# Shaping a nanobody against a ribonuclease P protein

A phenylalanine on a helix, flanked by aliphatic side chains and fringed by lysines and arginines, marked this site on the ribonuclease P protein component from Bifidobacteriaceae. The binder was a 117-residue nanobody, numbered sequentially rather than by an antibody scheme. All structures and outcomes here reflect a computational view of the interface, with nothing measured at the bench.

Target sequence: MERLKNHREFVAVLKRRRRVSDADIVLHYVVRTPSTPTGAAPARRLGLAVSKSVGNAVVRNTVKRRFRVLAHRYEHELPADCDIVLRAKPGAAHASFQSLEAQIQALFRAVMRKSEQS

Starting nanobody: EVQLVESGGGLVQPGRSLTLSCAASGSISEIFFMGWYRQAPGKQRELVAAIFSDETFYADSVKGRFTISRDNAKNSIYLQMNSLRPEDTALYYCARFEFGDSFYEYWGQGTQVTVSS

In silico complex, binder last:
């Protein structure tokens, strides 16, 4: 799973205001149409948003690492051509890895379902 | 509503340094970008540096010379500008983009930076 590289890519995802949420995670997303004549190859790209309300630098880096591992593990459940931002709620600092895993899987499946309804 | 107050601009010689600061006040969203943009006469406004969570972003033209930093206690960001060049001459704006229930875009009035020999 590729990473969002610059602030414009992050702003573009967040500005769309498409989101799904669970107990400790909000997922913001943009899904691109496969038939769009852009010439760009499809890619799944990930941004992370873990504010200081989640904890100190050590805590925030732990949450970010868990999100990267889980997003990579389950990226196949997302549409092939999308940008996502995983935003931690404060409770993410205290959630178990298994709880975050279940939440990320559920959120990725929700994005796929919403993309199929359009 | 958020208010942004910039300071630190001025006239300096090439190779010198300046520090810009921007303090934000008012209602605060949990998710936001905050950073610096600049606009030279006859050019489009461009990103200089920004912070989003722990991620920093820099324009290629300023990498290695400029450093953005954040003081959460003061709800402020700073731009340390080293090795200034005449090409850095511009009006520098503090900006904050908030992504709560609605998107909000806040801009300061700008502070002039002039680099001339």
């Amino acid at each position: 799973m590729e990473r969002l590289k610059n602030h414009r890519e992050f702003v573009a995802v967040l500005k769309r205001r498409r989101r799904v949420s669970d107990a400790d995670i909000v997922l913001h997303y943009v899904v691109r149409t496969p038939s769009t004549p852009t010439g760009a190859a499809p890619a799944r790209r990930l941004g992370l948003a873990v504010s200081k309300s989640v904890g100190n630098a050590v805590v925030r880096n732990t949450v970010k690492r868990r999100f990267r591992v889980l997003a990579h593990r389950y990226e196949h459940e997302l549409p092939a051509d999308c940008d996502i931002v995983l935003r931690a709620k404060p409770g993410a600092a205290h959630a178990s890895f298994q709880s975050l895993e279940a939440q990320i899987q559920a959120l990725f499946r929700a994005v796929m379902r919403k993309s199929e309804q359009s | 509503e958020v208010q942004l107050v910039e300071s630190g601009g001025g006239l300096v010689q090439p190779g010198r340094s300046l520090t810009l600061s921007c303090a934000a006040s008012g209602s605060i969203s949990e998710i936001f970008f905050m950073g610096w943009y600049r606009q030279a006469p006859g050019k489009q406004r461009e990103l200089v540096a920004a912070i989003f969570s722990d991620e920093t972003f820099y324009a290629d033209s300023v990498k290695g010379r400029f450093t953005i930093s954040r003081d959460n206690a003061k709800n402020s960001i700073y731009l340390q500008m080293n090795s200034l060049r005449p090409e850095d001459t511009a009006l520098y704006y503090c900006a904050r983009f908030e992504f709560g229930d609605s998107f909000y875009e806040y801009w300061g009035q700008g502070t002039q930076v002039t680099v001339s020999s």

In the starting design, which served as the first lead, binder F33, F52, F57, F97 and F99 covered the helical face formed by target H7, F10, V11 and L14. Binder D54, E55 and D101 paired with basic target residues nearby. All substitutions below are in the binder.

## Design 1: F33L and F57H

F33L with F57H was predicted to be damaging. Both original rings had touched target H7 and F10, with F33 also reaching V11 and F57 reaching N6. The variant could not be placed reliably, so poorer coverage of the helix was only a plausible cause.

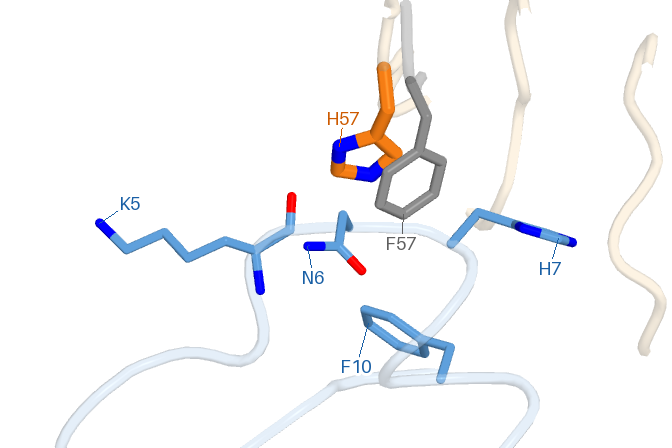
F57H beside target N6, H7 and F10, with the old side chain gray, the new one orange and target residues blue. In every panel, a dashed line is a polar contact in that particular model; some don't hold up in repeat predictions, and the text doesn't count them.

## Design 2: F99I, D101K and F103I

Combining F99I, D101K and F103I was expected to hurt. In CDR3, F99 had rested against target V11 and L14, F103 had met K15, and D101 had formed a salt bridge with R19. No dependable pose emerged, but a lysine facing that arginine would probably be repelled.

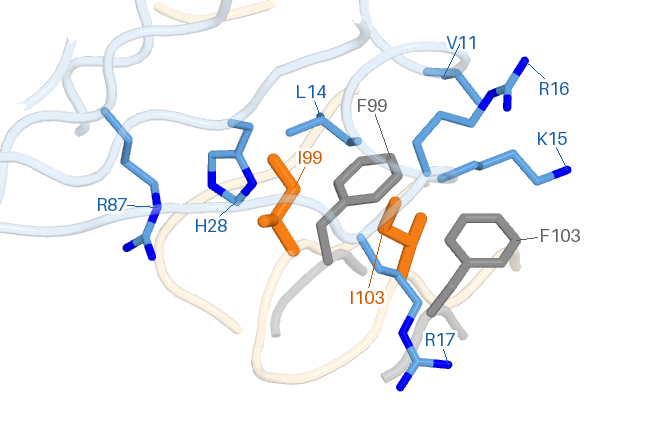
F99I and F103I near target V11, L14 and K15.

## Design 3: F33N and E55Y

The F33N, E55Y variant was inferior to the current lead by the score. It put a small polar group where a ring had covered the helix, and removed the charge paired with target K64. Its placement was uncertain, and neither substitution could be blamed alone.

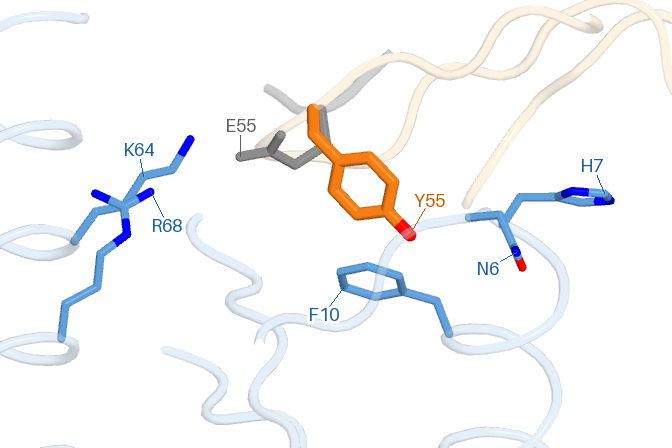
E55Y, overlaid on the earlier pose, near target F10, K64 and R68.

## Design 4: F52S and F57M

With F52S and F57M, the nanobody was predicted to bind more weakly. Both CDR2 rings had contacted target F10, and F52 had also met L14 and A49. The new contacts were unresolved, though serine seemed too small and polar for that hydrophobic surface.

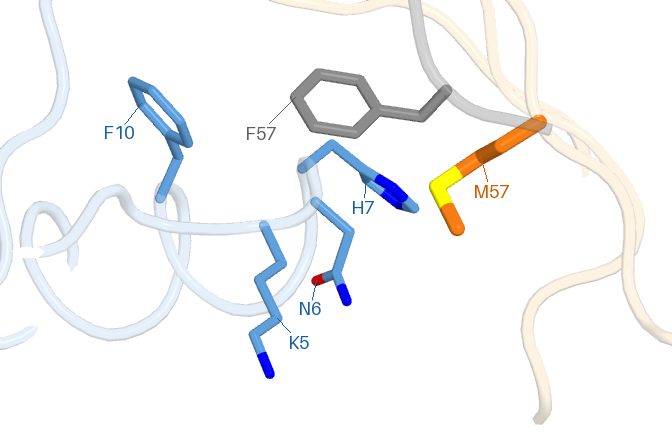
F57M beside target N6, H7 and F10.

## Design 5: F52R

F52R alone was predicted to be damaging. No trustworthy arrangement was found for the arginine. Burying a charge is costly, which probably made it a poor replacement for a ring lying against target F10, L14 and A49.

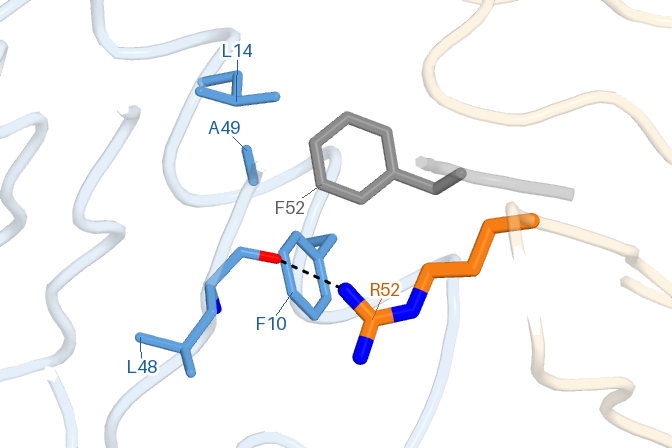
F52R among target F10, L14, L48 and A49.

## Design 6: F33T, D54Y and F99S

Together, F33T, D54Y and F99S were inferior by the score. Small polar side chains replaced rings around target V11, and position 54 gave up the charge that had engaged target R60 and K64. Any of these losses could have mattered, and the binding geometry was unclear.

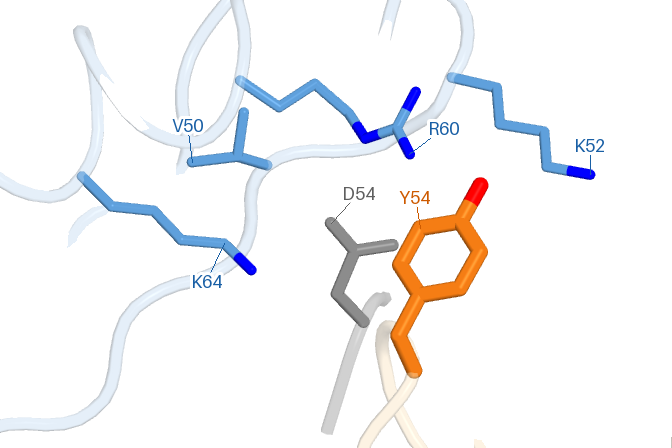
D54Y near target V50, R60 and K64.

## Design 7: F33L and F99Q

Pairing F33L with F99Q was expected to hurt. The phenylalanines had shared target V11 and together spanned H7 to L14. Leucine and glutamine may have covered this stretch less well, although no reliable complex was available to show it.

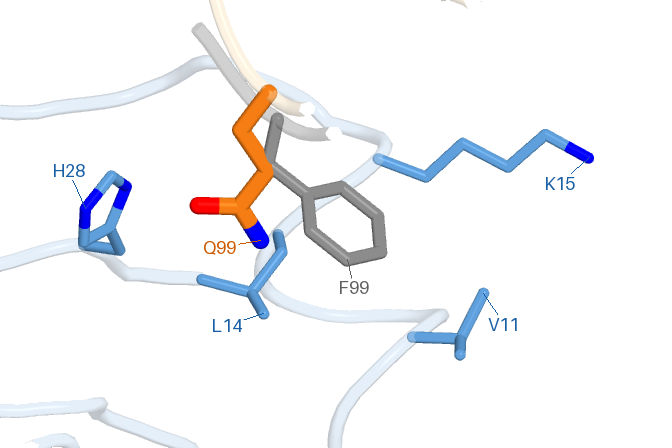
F99Q, superimposed on the earlier pose, beside target V11, L14 and K15.

## Design 8: E30D, F33M and F97S

For E30D, F33M and F97S, the prediction was weaker binding. Binder E30 had only grazed target S53 and R87, whereas F33 and F97 had both pressed against V11. Losing the rings seemed the likelier cause, but the variant's pose remained doubtful.

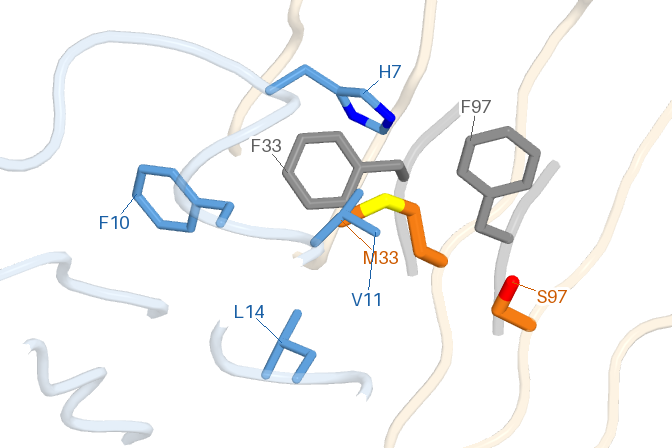
F33M and F97S facing target H7, F10, V11 and L14.

## Design 9: S53G, D54K and D101A

The set S53G, D54K and D101A was predicted to be damaging. It deleted the side chain touching target A49, reversed the charge facing R60 and K64, and removed the acid paired with R19. No convincing pose resulted, perhaps reflecting a poorer match to this basic surface.

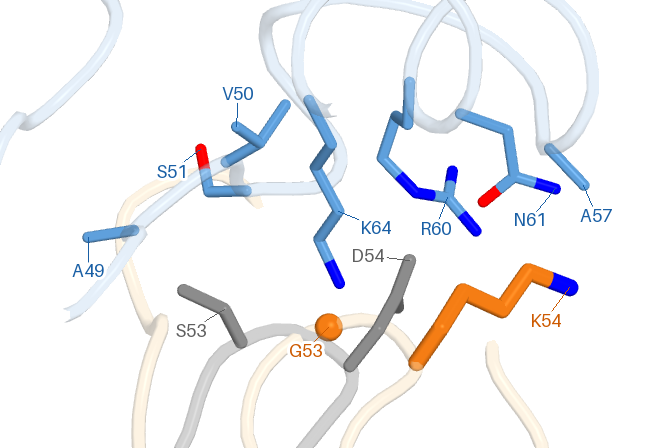
D54K and S53G near target A49, V50, R60 and K64.

## Design 10: I31T, E55M and F103M

I31T, E55M and F103M gave a design inferior by the score. Previously, I31 had contacted target L14 and R87, E55 had paired with K64, and F103 had lain along K15. The replacements could not be located with confidence, leaving the cause open.

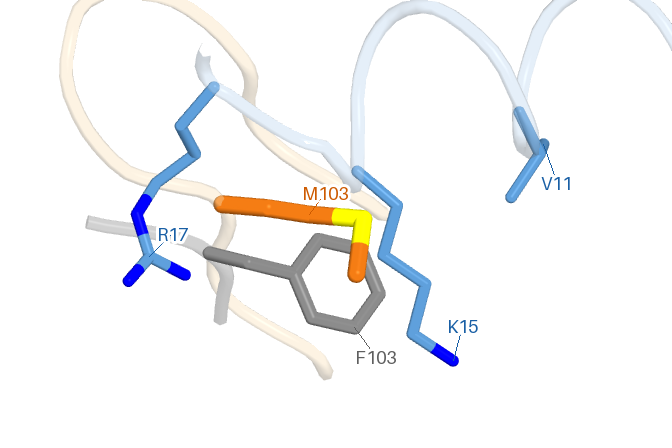
F103M, laid over the earlier pose, near target V11, K15 and R17.

## Design 11: F52L

F52L was predicted to be tolerated, about level with the current lead. Leucine kept target F10 and L14 but lost A49, while binder D101 gained a backbone hydrogen bond to target R19. Taken with F52R, this suggested that position 52 needed hydrophobicity more than aromaticity. The starting design remained the lead.

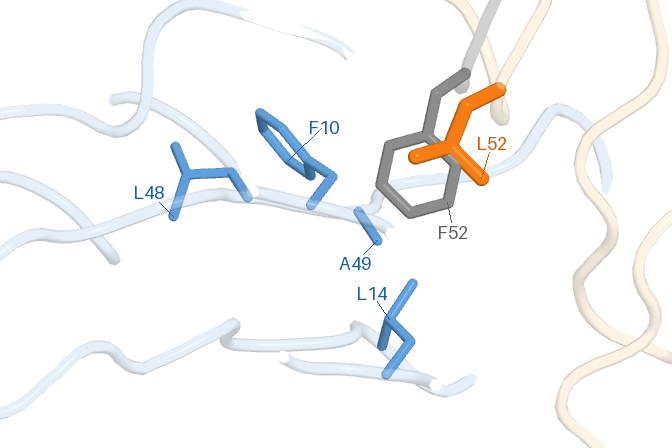
F52L among target F10, L14, L48 and A49.

## Design 12: D54Y, F99I and S102E

D54Y, F99I and S102E were jointly expected to hurt. Binder S102 had merely brushed target R17, and an acid there apparently could not offset removing the charge beside R60 and K64 and the ring over V11 and L14. The new interface was too uncertain to read.

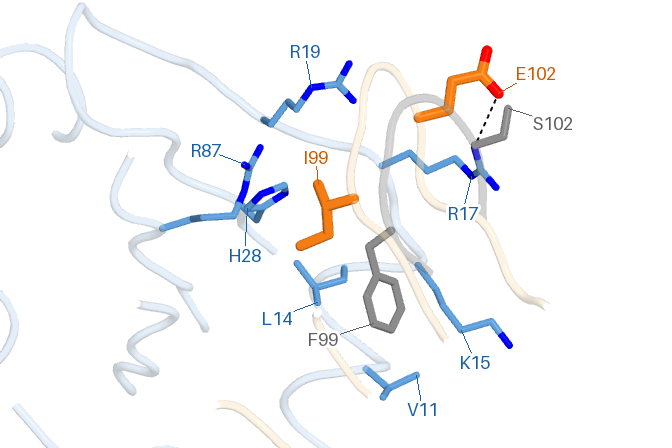
F99I and S102E near target V11, L14, K15 and R17.

## Design 13: E55H

E55H was predicted to be highly advantageous. Glutamate had formed a salt bridge with target K64; histidine instead lay against F10 and hydrogen-bonded to the backbone of L48. Neighboring binder D54 lost its salt bridge with target R60 but now touched V50 and hydrogen-bonded to its backbone.

Exposed salt bridges compete with water, so close packing and bonds to the target backbone may have been worth more. This design became the current lead.

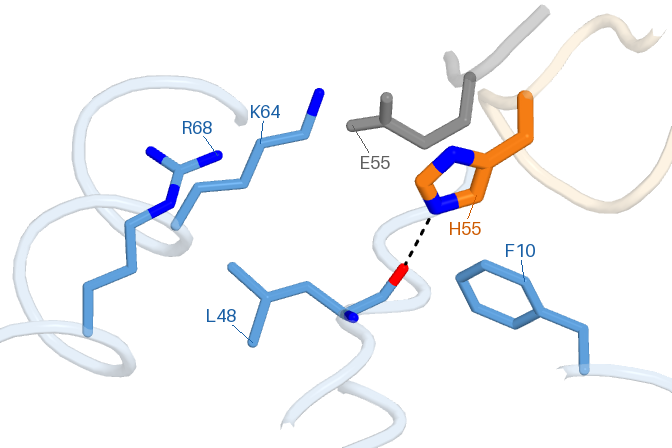
E55H beside target F10, L48 and K64.

## Design 14: I31F and F103Y

After I31F and F103Y were added, the nanobody was predicted to bind more tightly. In the current lead, I31 had touched only target R87, whereas phenylalanine also reached L14 and H28. Tyrosine at 103 preserved the contact with target K15. The wider reach at 31 offered the likelier explanation, though it was not isolated. Both substitutions were carried forward.

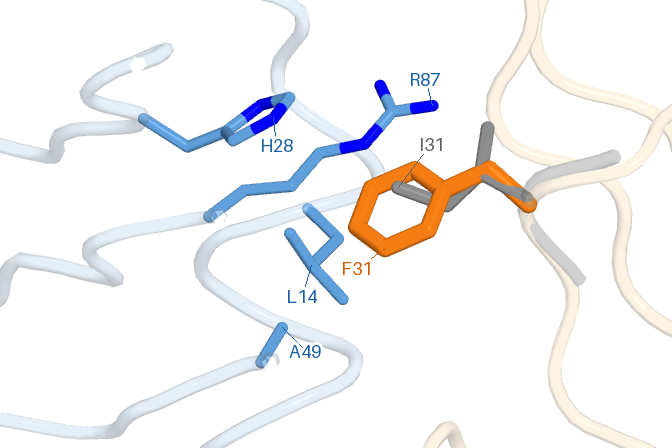
I31F among target L14, H28, A49 and R87.

## Design 15: F52L, S53A and H55N

The combination of F52L, S53A and H55N was superior by the score. Leucine again kept target F10 and L14 while releasing A49. Alanine at 53 lost serine's hydrogen bond to the target V50 backbone, but retained A49 and added S51. Asparagine reproduced histidine's contacts with target F10 and the L48 backbone, suggesting that a ring was unnecessary there. The credit could not be divided, and all three entered the current lead.

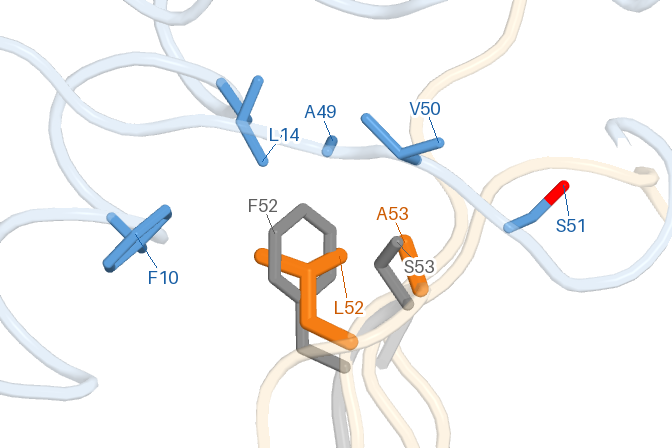
F52L and S53A near target F10, L14, A49 and S51.

## Design 16: D101E and Y103E

D101E with Y103E was predicted to be damaging. The longer acid at 101 kept its backbone hydrogen bond to target R17 but lost the salt bridge with R19. E103 still touched target K15, which gained a salt bridge with binder E105 and lost contact with binder F99. Charge placement and aromatic coverage seemed to matter more than extra negative charge.

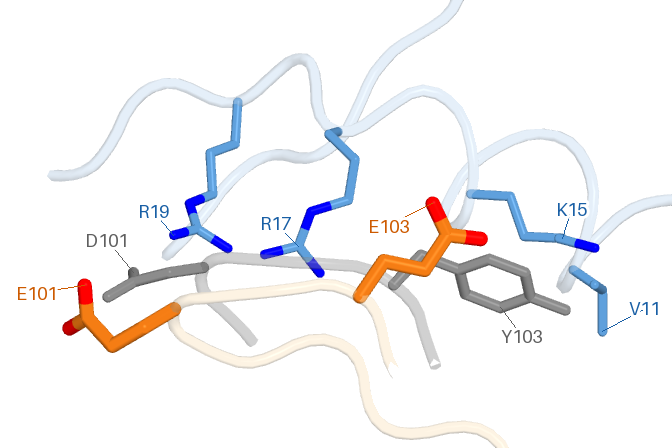
Y103E and D101E beside target K15, R17 and R19.

## Design 17: T56I

T56I was predicted to be roughly neutral. Neither threonine nor isoleucine made a persistent target contact, which probably explained the indifference. The current lead kept its threonine.

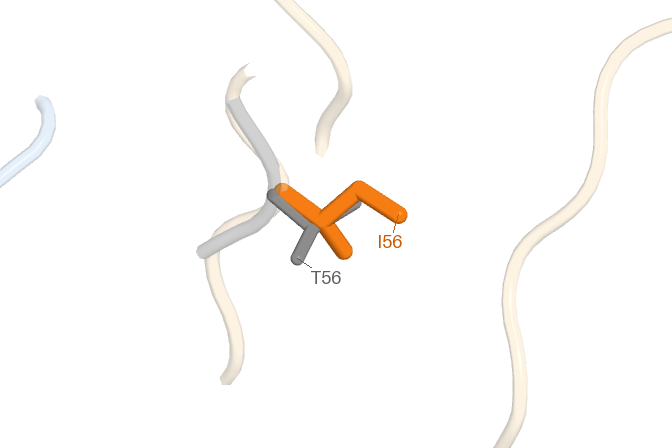
T56I, with no target residue near enough to be drawn.

## Design 18: F31I, A53S and Y103F

The reversions F31I, A53S and Y103F were expected to hurt. Isoleucine held target L14 and R87 but lost H28 and A49. Position 53 still met target A49 and S51, and position 103 still met K15, while binder G100 lost its backbone hydrogen bond to target R19. This again pointed toward a ring at 31, without proving its separate contribution.

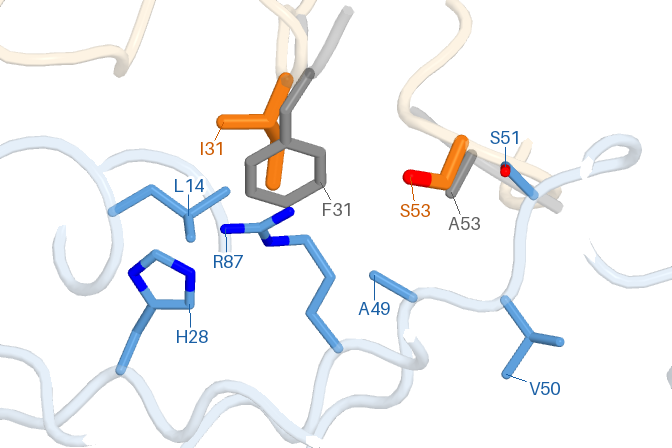
F31I and A53S near target L14, H28, A49, S51 and R87.

## Design 19: A53G

With A53G, the nanobody was predicted to bind more weakly. Alanine had nestled against target A49 and S51, whereas glycine only skimmed V50 and S51. A new hydrogen bond between the backbones of binder D54 and target V50 apparently did not compensate for lost packing or added flexibility. Alanine was retained.

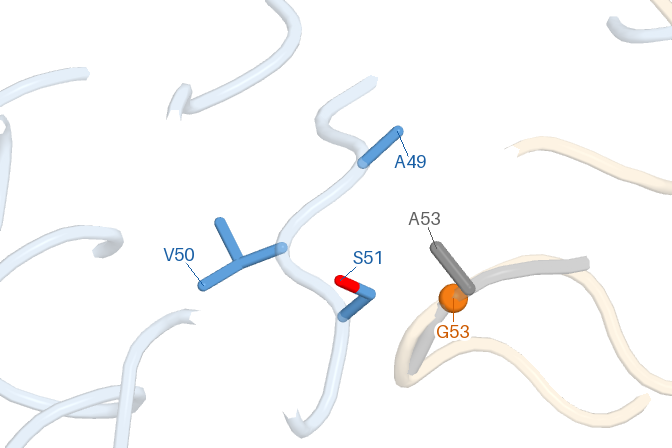
A53G beside target A49, V50 and S51.

## The resulting nanobody

Design 15 was the best overall, far superior to the start by the score and with a confidently predicted interface. It carried I31F, F52L, S53A, E55N and F103Y.

Final sequence: EVQLVESGGGLVQPGRSLTLSCAASGSISEFFFMGWYRQAPGKQRELVAAILADNTFYADSVKGRFTISRDNAKNSIYLQMNSLRPEDTALYYCARFEFGDSYYEYWGQGTQVTVSS

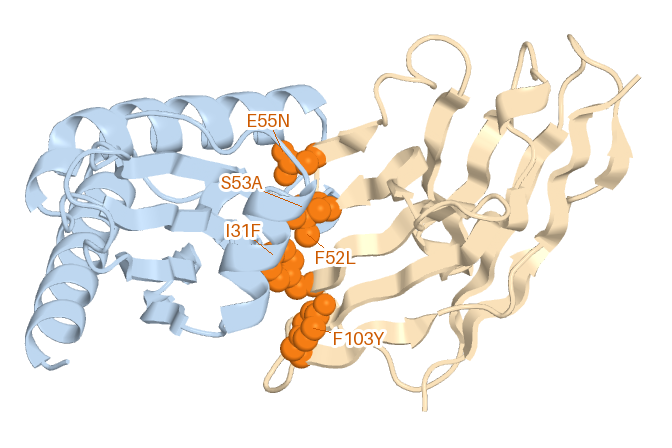
The final complex, with the target pale blue, the binder pale orange and side chains that differ from the start as orange spheres.

## What this target wanted

The predictions favored hydrophobic coverage of the target helix from H7 to K15, supplied mainly by binder F31, F33, L52, F57, F97, F99 and Y103. Phenylalanine and leucine both suited position 52, and the ring at 31 extended coverage to target H28 and A49.

At binder position 55, they favored histidine or asparagine, polar side chains able to touch target F10 while bonding to the L48 backbone. Alanine suited position 53, against target A49 and S51. Binder D54 supplied the acid for target R60 and K64, and D101 did so for R19.

The clearest things to avoid were arginine at 52 and glycine at 53, each predicted to hurt alone. Designs that replaced phenylalanine at 33, 57, 97 or 99, removed the ring at 103, or replaced either of those aspartates also fared worse, although that evidence came only from combined substitutions.